# Reshaping a minibinder's interface with a DUF3592 protein

The surface this binder covers is made of loops. It offers exposed tyrosines, a stretch of accessible backbone running past a threonine, a valine and a phenylalanine, and a further loop bearing an asparagine and an arginine. It belongs to a DUF3592 domain-containing protein from Gammaproteobacteria, and the 75-residue minibinder meets it with its second and third helices. All structures and binding effects here are computed, not measured, and may be mistaken.

Target sequence: MLAIIFSSDAFAGYNANFDGKVKRVITYTYSTQILIEVENQPTSHPECTVFGLMVIDPDTPDNIRQLVLTRLMTAYATGEVVTIGYDNKGSCVNGRMKVFRVG

Starting binder: NLLGKLMKLMKSKRFQRKLQQFFMLFMDAFSDFLEDLGKMAGSLSPEQIVQHFMRFMRNFMRDFMKFMMKQLAEN

A model of the two together, with the target as the first chain:
């Protein structure tokens, strides 16, 4: 019974959305971290403390992270408006808000 | 024991490189945090400024502990 209750805190990953054009995509040669800047991104958060750039979790599996990067690069190149999903209650990396959905 | 594992880890060239990379990413985040704080400081009370700094430090400590635990498990 208790194990089921612990499992009931399902992580949909995100609980809030905003729309914007992708302004920056940053990758690193020494880290799997991907940072992005998107129009209309949140500038306040109850837990996260760094708002200039949002982060794709560096622990995201490589194949999934590459799909997300490809989606972001396409959106950046075309100037399209995308919907970004994030967690407006938590889920920070280096104080930055995590991105859970692009598109 | 834990102390012995930590001493062995700290001598590893692989760990030293990973630690340097972690702090390079931390320094980027800290620089951004200071910029954000500077933009909002005029509208914040002293207590709110302290709260922002404490939240940043709590996030950093959590991320550093996760980094260290991952390194101990992998090495």
């Amino acid at each position: 019974m208790l194990a089921i209750i612990f499992s009931s805190d399902a992580f949909a990953g995100y609980n809030a959305n905003f729309d914007g054009k992708v302004k920056r995509v940053i990758t690193y040669t020494y880290s799997t971290q991907i940072l992005i800047e998107v129009e209309n991104q949140p500038t306040s958060h109850p837990e996260c403390t760094v708002f200039g750039l949002m982060v794709i979790d560096p622990d995201t599996p490589d194949n999934i992270r590459q799909l997300v990067l490809t989606r972001l690069m396409t959106a950046y190149a075309t100037g399209e408006v995308v919907t970004i999903g994030y967690d407006n209650k938590g889920s920070c990396v280096n104080g930055r808000m995590k991105v859970f959905r692009v598109g | 024991n834990l102390l012995g594992k930590l001493m062995k880890l700290m001598k590893s060239k692989r760990f030293q490189r990973k630690l340097q990379q972690f702090f390079m990413l931390f320094m980027d985040a800290f620089s951004d945090f200071l910029e954000d704080l500077g933009k909002m400081a005029g509208s914040l009370s002293p207590e709110q400024i302290v709260q922002h700094f404490m939240r940043f430090m709590r996030n950093f400590m959590r991320d550093f502990m996760k980094f260290m635990m991952k390194q101990l498990a992998e090495n």

On binder helix 2, Q21, M24 and L25 gather around target Y30, A29 rests against target N94, and D32 forms a salt bridge with target R96. Binder F33, R55 and F56 surround target T49. Binder D36, R55, N59 and D63 all hydrogen-bond to the target's backbone, while binder K70 pairs with target D59.

Each step changes the running best, initially this design, and is judged against it. Residues belong to the binder unless marked as the target's.

## The bonds to the target's backbone

With D36F, on helix 2, the design is predicted to bind about as tightly as before. The aspartate's hydrogen bond to the backbone of target F51 gives way to a ring lying against that residue, and D32 loses contact with target V50. New nonpolar contact may roughly repay these losses. The change is not kept.

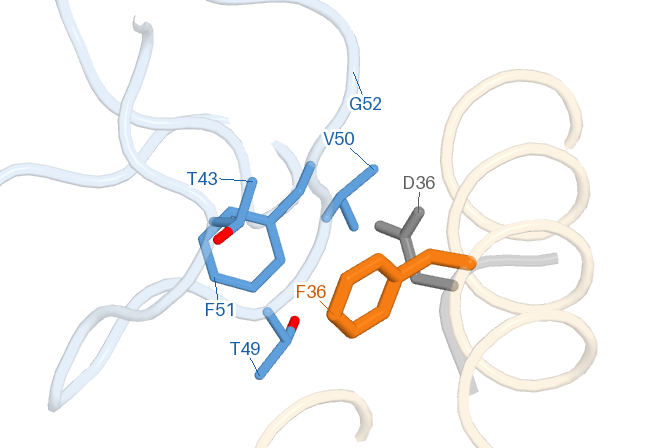
D36F near target V50, F51 and G52, with the old side chain in gray, the new one in orange and target residues in blue. These views use one predicted model apiece and draw its polar contacts as dashes; some don't hold up in repeat predictions, and the text doesn't count them.

Changing helix 3 with N59V and D63I gives a design predicted to bind more weakly. Hydrogen bonds to the backbone of target E47 and N94 are replaced by valine touching target T49 and isoleucine touching target N94. D28, D36 and R55 gain hydrogen bonds, but L25, A29 and F33 each lose packing. Hydrophobic side chains cannot satisfy polar backbone groups, which may explain the result, and both changes are dropped.

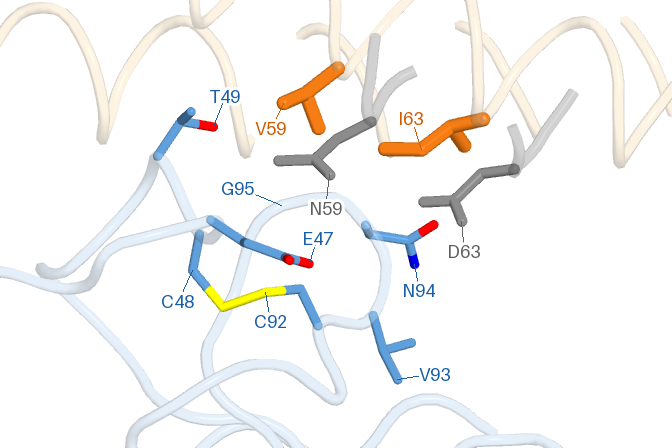
N59V and D63I beside target E47, T49 and N94.

## Around target N94, R96 and T49

A29E, on helix 2, is predicted to make the design bind far more weakly. The alanine sits directly against target N94, whereas the glutamate version cannot be placed reliably. Probably a space that suits a methyl group cannot take a long, charged side chain. Alanine stays.

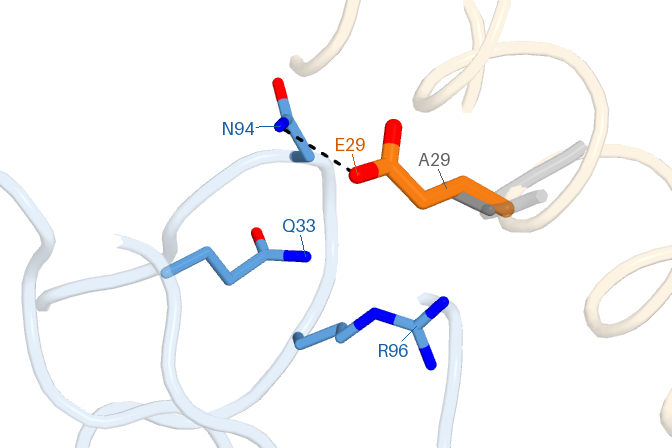
A29E with target Q33, N94 and R96.

The helix 3 change H52K leaves predicted binding essentially unchanged. Histidine and lysine both only graze target T49, so there seems to be little to gain or lose by this swap. The starting design remains the running best.

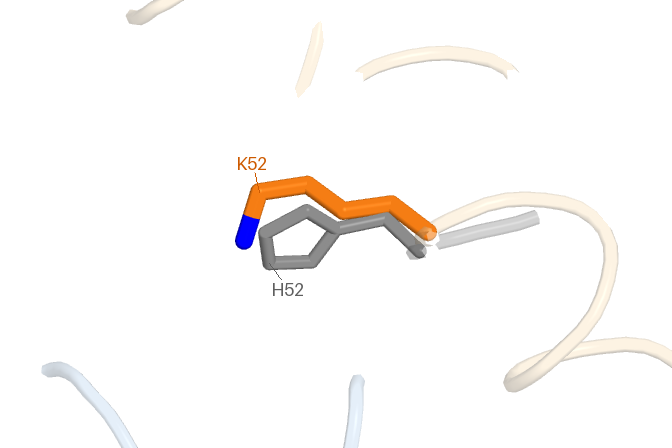
H52K, with no target residue near enough to be shown.

The next step combines D32E on helix 2 with N59Y on helix 3, and the result is predicted to bind far more weakly. E32 keeps the salt bridge to target R96 and the contact with target V50, and also reaches target L53. Y59 lies against target E47 and C92 but gives up the asparagine's backbone hydrogen bond.

Nearby, R62 bonds to the backbone of target C92, K66 replaces K70 as the partner of target D59, and L25 and A29 lose contacts. The larger side chains may be shifting the helices, though neither change can be blamed alone. Neither is kept.

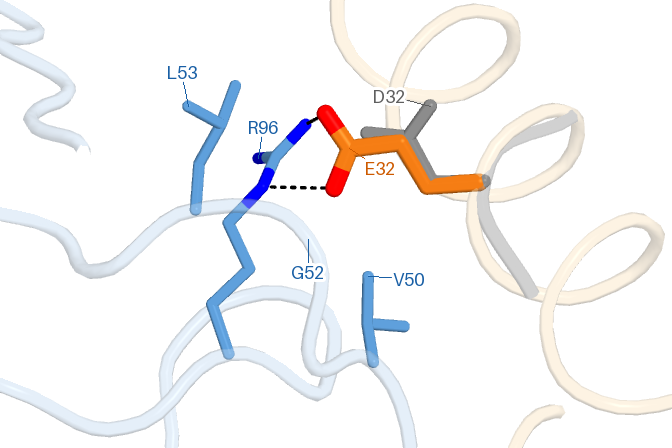
D32E among target V50, L53 and R96.

D36F and D63R together also yield a design predicted to bind far more weakly, and are discarded. Both aspartates had bonded to target backbone, at F51 and N94 respectively, and no dependable arrangement emerges without them. Since D36F alone made little difference, suspicion falls on the charge reversal at position 63, or on the combination.

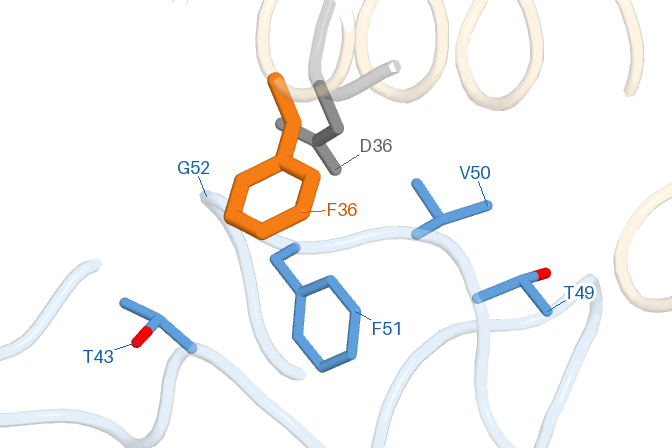
D36F beside target T49, V50 and F51.

## Along helix 2

With Q21Y and D36E, the design is predicted to bind more tightly. Y21 meets target Y30 as the glutamine did, but offers it a broad aromatic ring. Glutamate, one carbon longer than aspartate, keeps the bond to the backbone of target F51, adds one to that of target G52, and lies along target V50 and F51. N59 also gains contact with target G95, and K66 a salt bridge to target D59. Either change could be responsible, and both enter the running best.

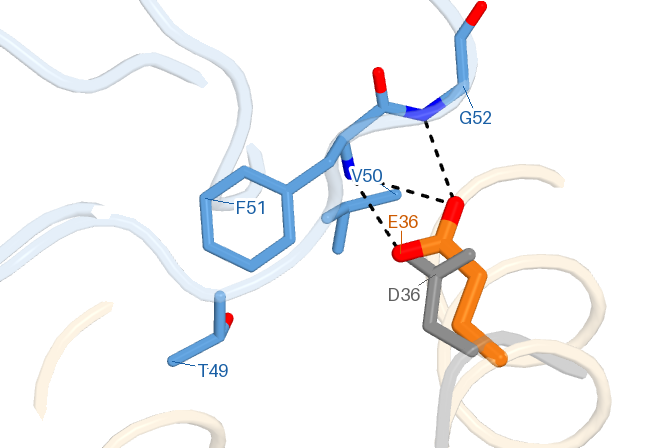
D36E next to target V50, F51 and G52.

F26A gives a design predicted to bind more tightly again. Position 26 only brushes target N94 with either side chain, and contacts are actually lost elsewhere: L25 with target S31, R55 with target T49, and K66 with target D59. The contacts do not explain the gain. A26 is carried forward with Y21 and E36.

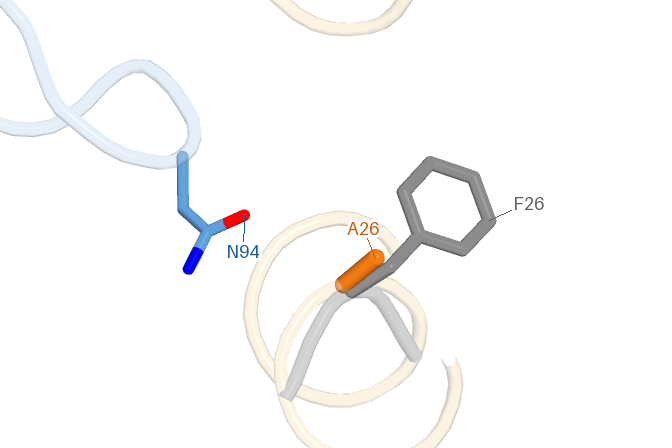
F26A near target N94.

After D28L, the binder is predicted to bind far more weakly. The aspartate makes only glancing contact with target Y28 and R96, and the leucine design has no trustworthy placement. An acid near that arginine may help through longer-range attraction, but the contacts alone do not account for so large a loss. D28 is retained.

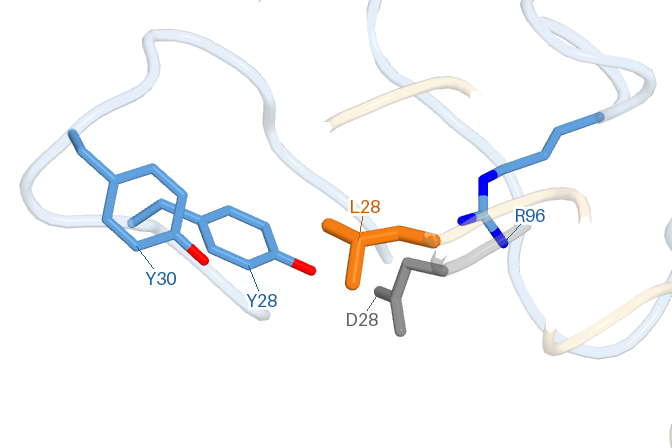
D28L with target Y28, Y30 and R96.

Y21L paired with A29E is predicted to bind far more weakly than the running best. Y21 had rested on target Y30 and A29 on target N94, and where their replacements sit is uncertain. Glutamate at position 29 was already very costly alone, so this step says little about leucine at 21. Both are set aside.

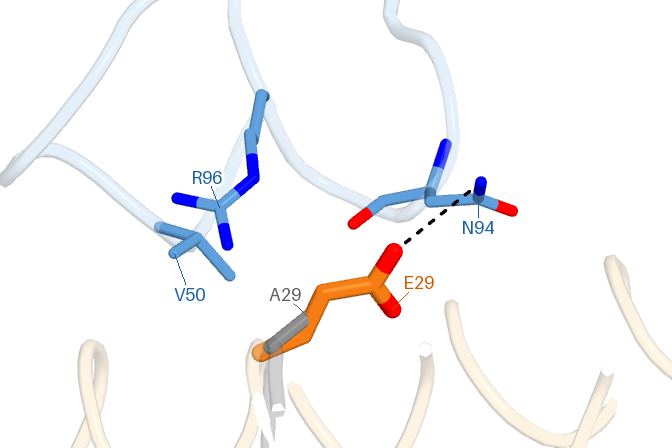
A29E near target V50, N94 and R96.

## The target loops from H45 to G52 and from C92 to R96

R55I, on helix 3, is predicted to bind about as tightly as the running best. The arginine's hydrogen bonds to the backbone of target H45 and P46 are exchanged for isoleucine contact with target T49. Those bonds may be worth little, as is common for long, flexible side chains, or the packing may compensate. R55 stays.

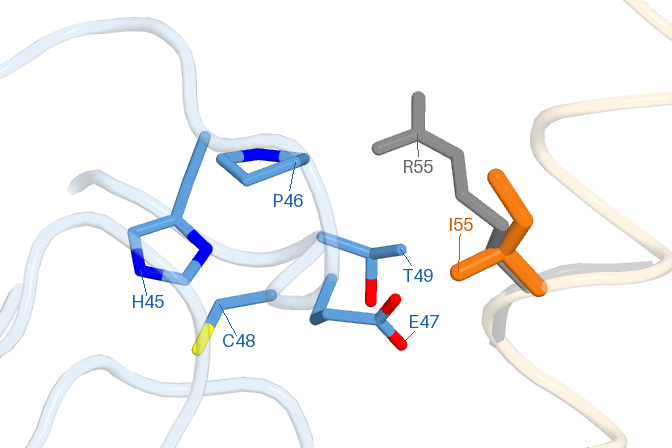
R55I alongside target H45, P46 and T49.

On helix 2, E36N makes no clear difference to predicted binding. Asparagine still touches target F51 and bonds to its backbone, but misses target V50 and G52. Meanwhile D32, R55 and K66 regain contacts with target V50, T49 and D59, respectively. A negative charge at 36 thus appears dispensable, although the running best keeps its glutamate.

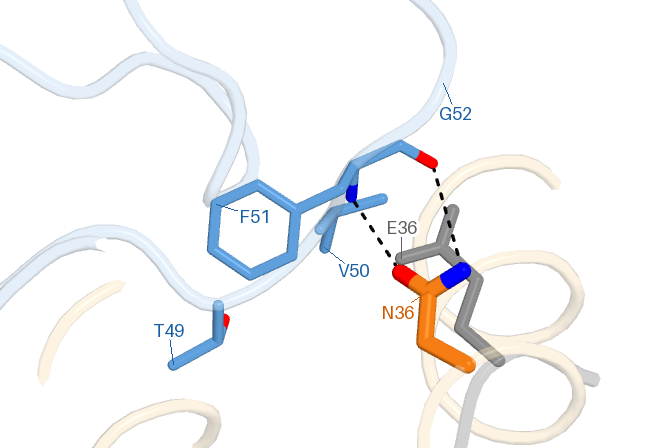
E36N beside target V50, F51 and G52.

N59Q adds a single methylene group on helix 3, and the design is predicted to bind far more weakly. Asparagine bonds to the backbone of target E47 and fits against target G95. Glutamine does neither and touches target C92 instead, and new contacts from L25 and R55 do not make up the difference. Valine and tyrosine lost the same bond, which suggests that this site needs a polar group at just the asparagine's reach. N59 is kept.

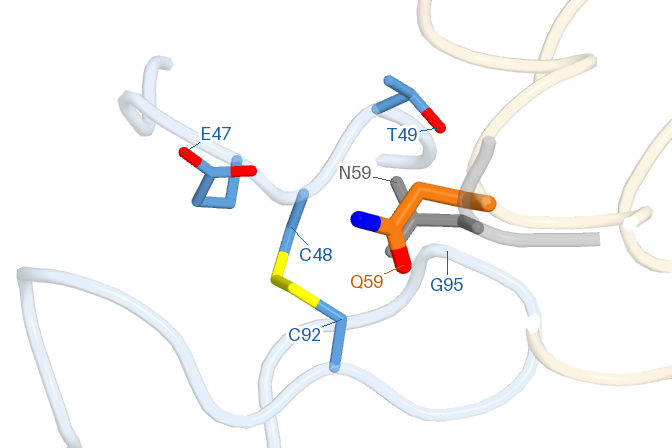
N59Q with target E47, C92 and G95.

Made alone, D63I produces a design predicted to bind far more weakly. Isoleucine's side chain cannot reproduce the hydrogen bond to the backbone of target N94, and the modelled complex becomes unreliable. Every design lacking D63 has fared poorly, so that bond is plausibly an anchor, though it is unclear why the loss was milder alongside N59V. The aspartate remains.

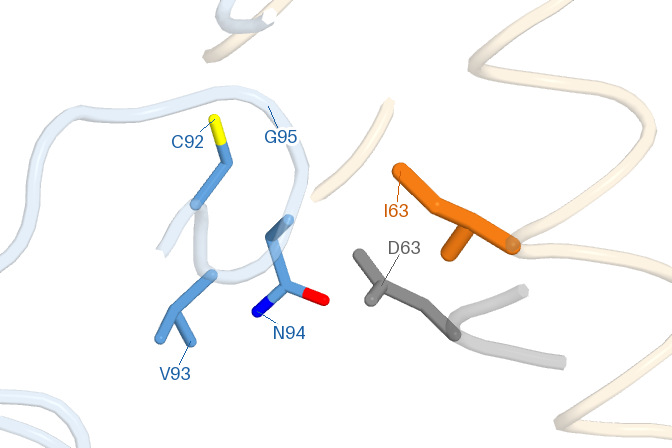
D63I beside target V93, N94 and G95.

## The patch around target Y30

Introducing L25F and A26S on helix 2 gives a binder predicted to bind more weakly. Phenylalanine keeps the leucine's contacts with target Y28 and Y30 and extends to target S31 and Q33, while R55 regains target T49. Serine, like alanine, scarcely reaches target N94. More contact need not mean a better fit: the ring may crowd the loop, or serine may support the helix less well than alanine. Neither change is adopted.

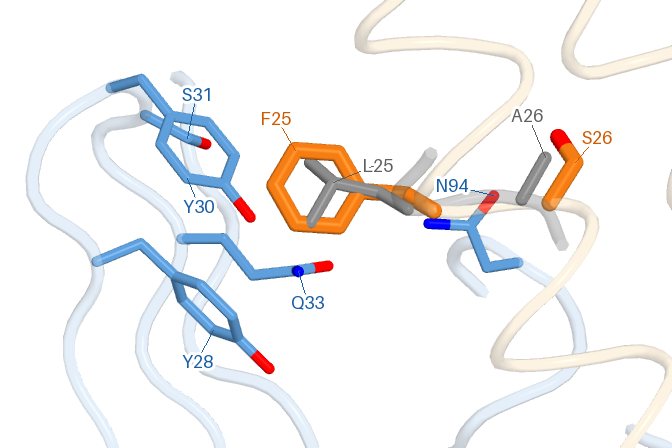
L25F and A26S with target Y28, Y30, Q33 and N94.

With Y21F, predicted binding holds about level. Either ring lies against target Y30, and R55 picks up contacts with target E47 and T49. The tyrosine's hydroxyl group appears to add little, so whatever this position contributes probably comes from the ring. Y21 stays in the running best.

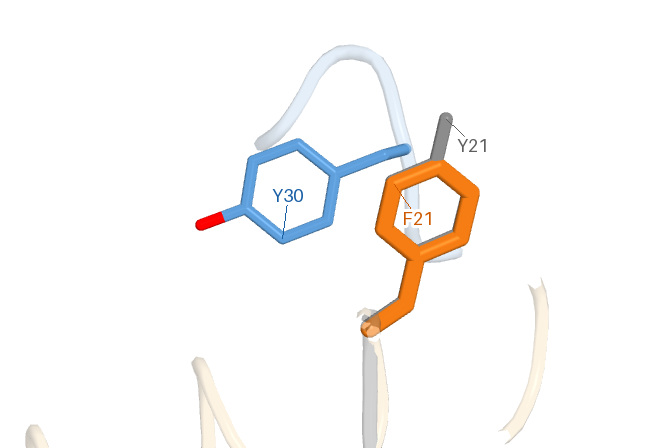
Y21F next to target Y30.

## Around target T49 and F51

The helix 3 change F56H gives a design predicted to bind more tightly. Phenylalanine made nonpolar contact with target T49 and V50. Histidine lets go of the valine but stays against the threonine and hydrogen-bonds to it. N59 now bonds to target T49 too, and R55 settles against target E47 and T49. Threonine carries both a methyl and a hydroxyl group, so a smaller, polar ring may suit it better than a purely hydrophobic one. H56 joins the running best.

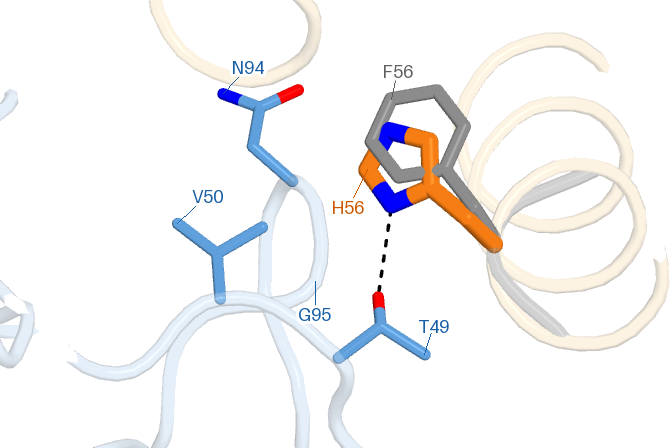
F56H beside target T49 and V50.

When E36R on helix 2 comes with R62N on helix 3, the design is predicted to bind more weakly. R36 still touches target F51, but abandons the backbone of target F51 and G52 to lean on target T43 and bond to its backbone. Position 62 loses its faint contact with target E47, and D32 regains target V50. The displaced bonds could be the cause, as could removing a positive charge near the target's glutamate. Both changes are left behind.

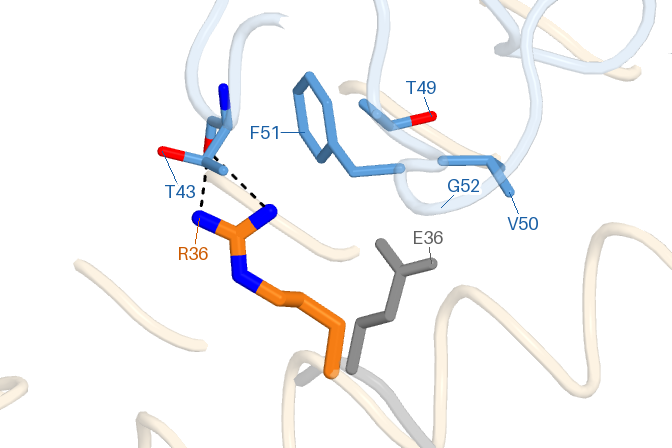
E36R with target T43, F51 and G52.

## The target loop from Y28 to Q33

L25Y with A26G, on helix 2, is predicted to bind far more weakly. In the running best, leucine touches target Y28, Y30 and Q33. Tyrosine leaves both aromatic rings, lying instead against target S31 and Q33 and hydrogen-bonding to the serine. Glycine remains marginal to target N94, as alanine was, but tends to destabilize helices. Lost packing and a looser helix may both contribute, and the pair is not kept.

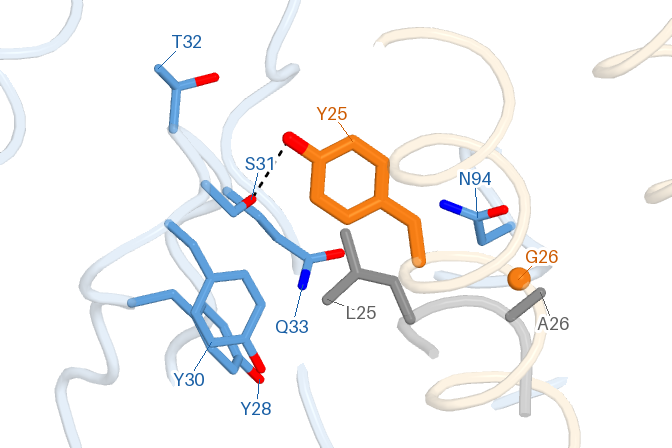
L25Y and A26G near target Y28, Y30, S31 and Q33.

## The whole interface

The best design overall carries Q21Y, F26A, D36E and F56H. It is predicted to bind far more tightly than the starting design, and its interface is modelled with confidence.

Final binder: NLLGKLMKLMKSKRFQRKLQYFFMLAMDAFSDFLEELGKMAGSLSPEQIVQHFMRHMRNFMRDFMKFMMKQLAEN

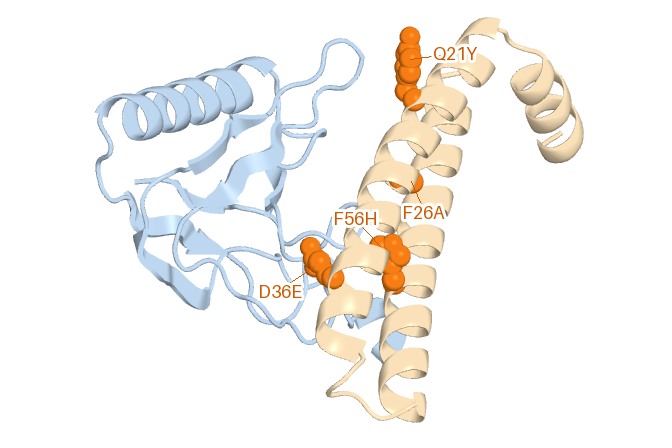
The final complex, with the target in pale blue, the binder in pale orange and the side chains from Q21Y, F26A, D36E and F56H as orange spheres.

On helix 2, the predictions favor covering target Y28 and Y30 with an aromatic ring at 21, together with M24 and L25. They favor alanine at 26 and 29, and keeping the acidic D28 near target R96. The salt bridge from D32 to target R96, the contact of F33 with target T49 and the pairing of K70 with target D59 are all present in the best design, though no step isolates their worth. Position 36 is more forgiving, with glutamate and asparagine serving about equally at the backbone of target F51.

On helix 3, the predictions favor closely fitted polar side chains: histidine at 56 for target T49, asparagine at 59 for the backbone of target E47, and aspartate at 63 for the backbone of target N94. Positions 52 and 55 tolerate the swaps tried. The clearest changes to avoid are glutamate at 29, a longer side chain at 59 and a hydrophobic replacement for D28 or D63. Less certainly, because the changes came in pairs, the predictions also disfavor arginine at 36 or 63, and an aromatic ring at 25 combined with a poorer helix former at 26.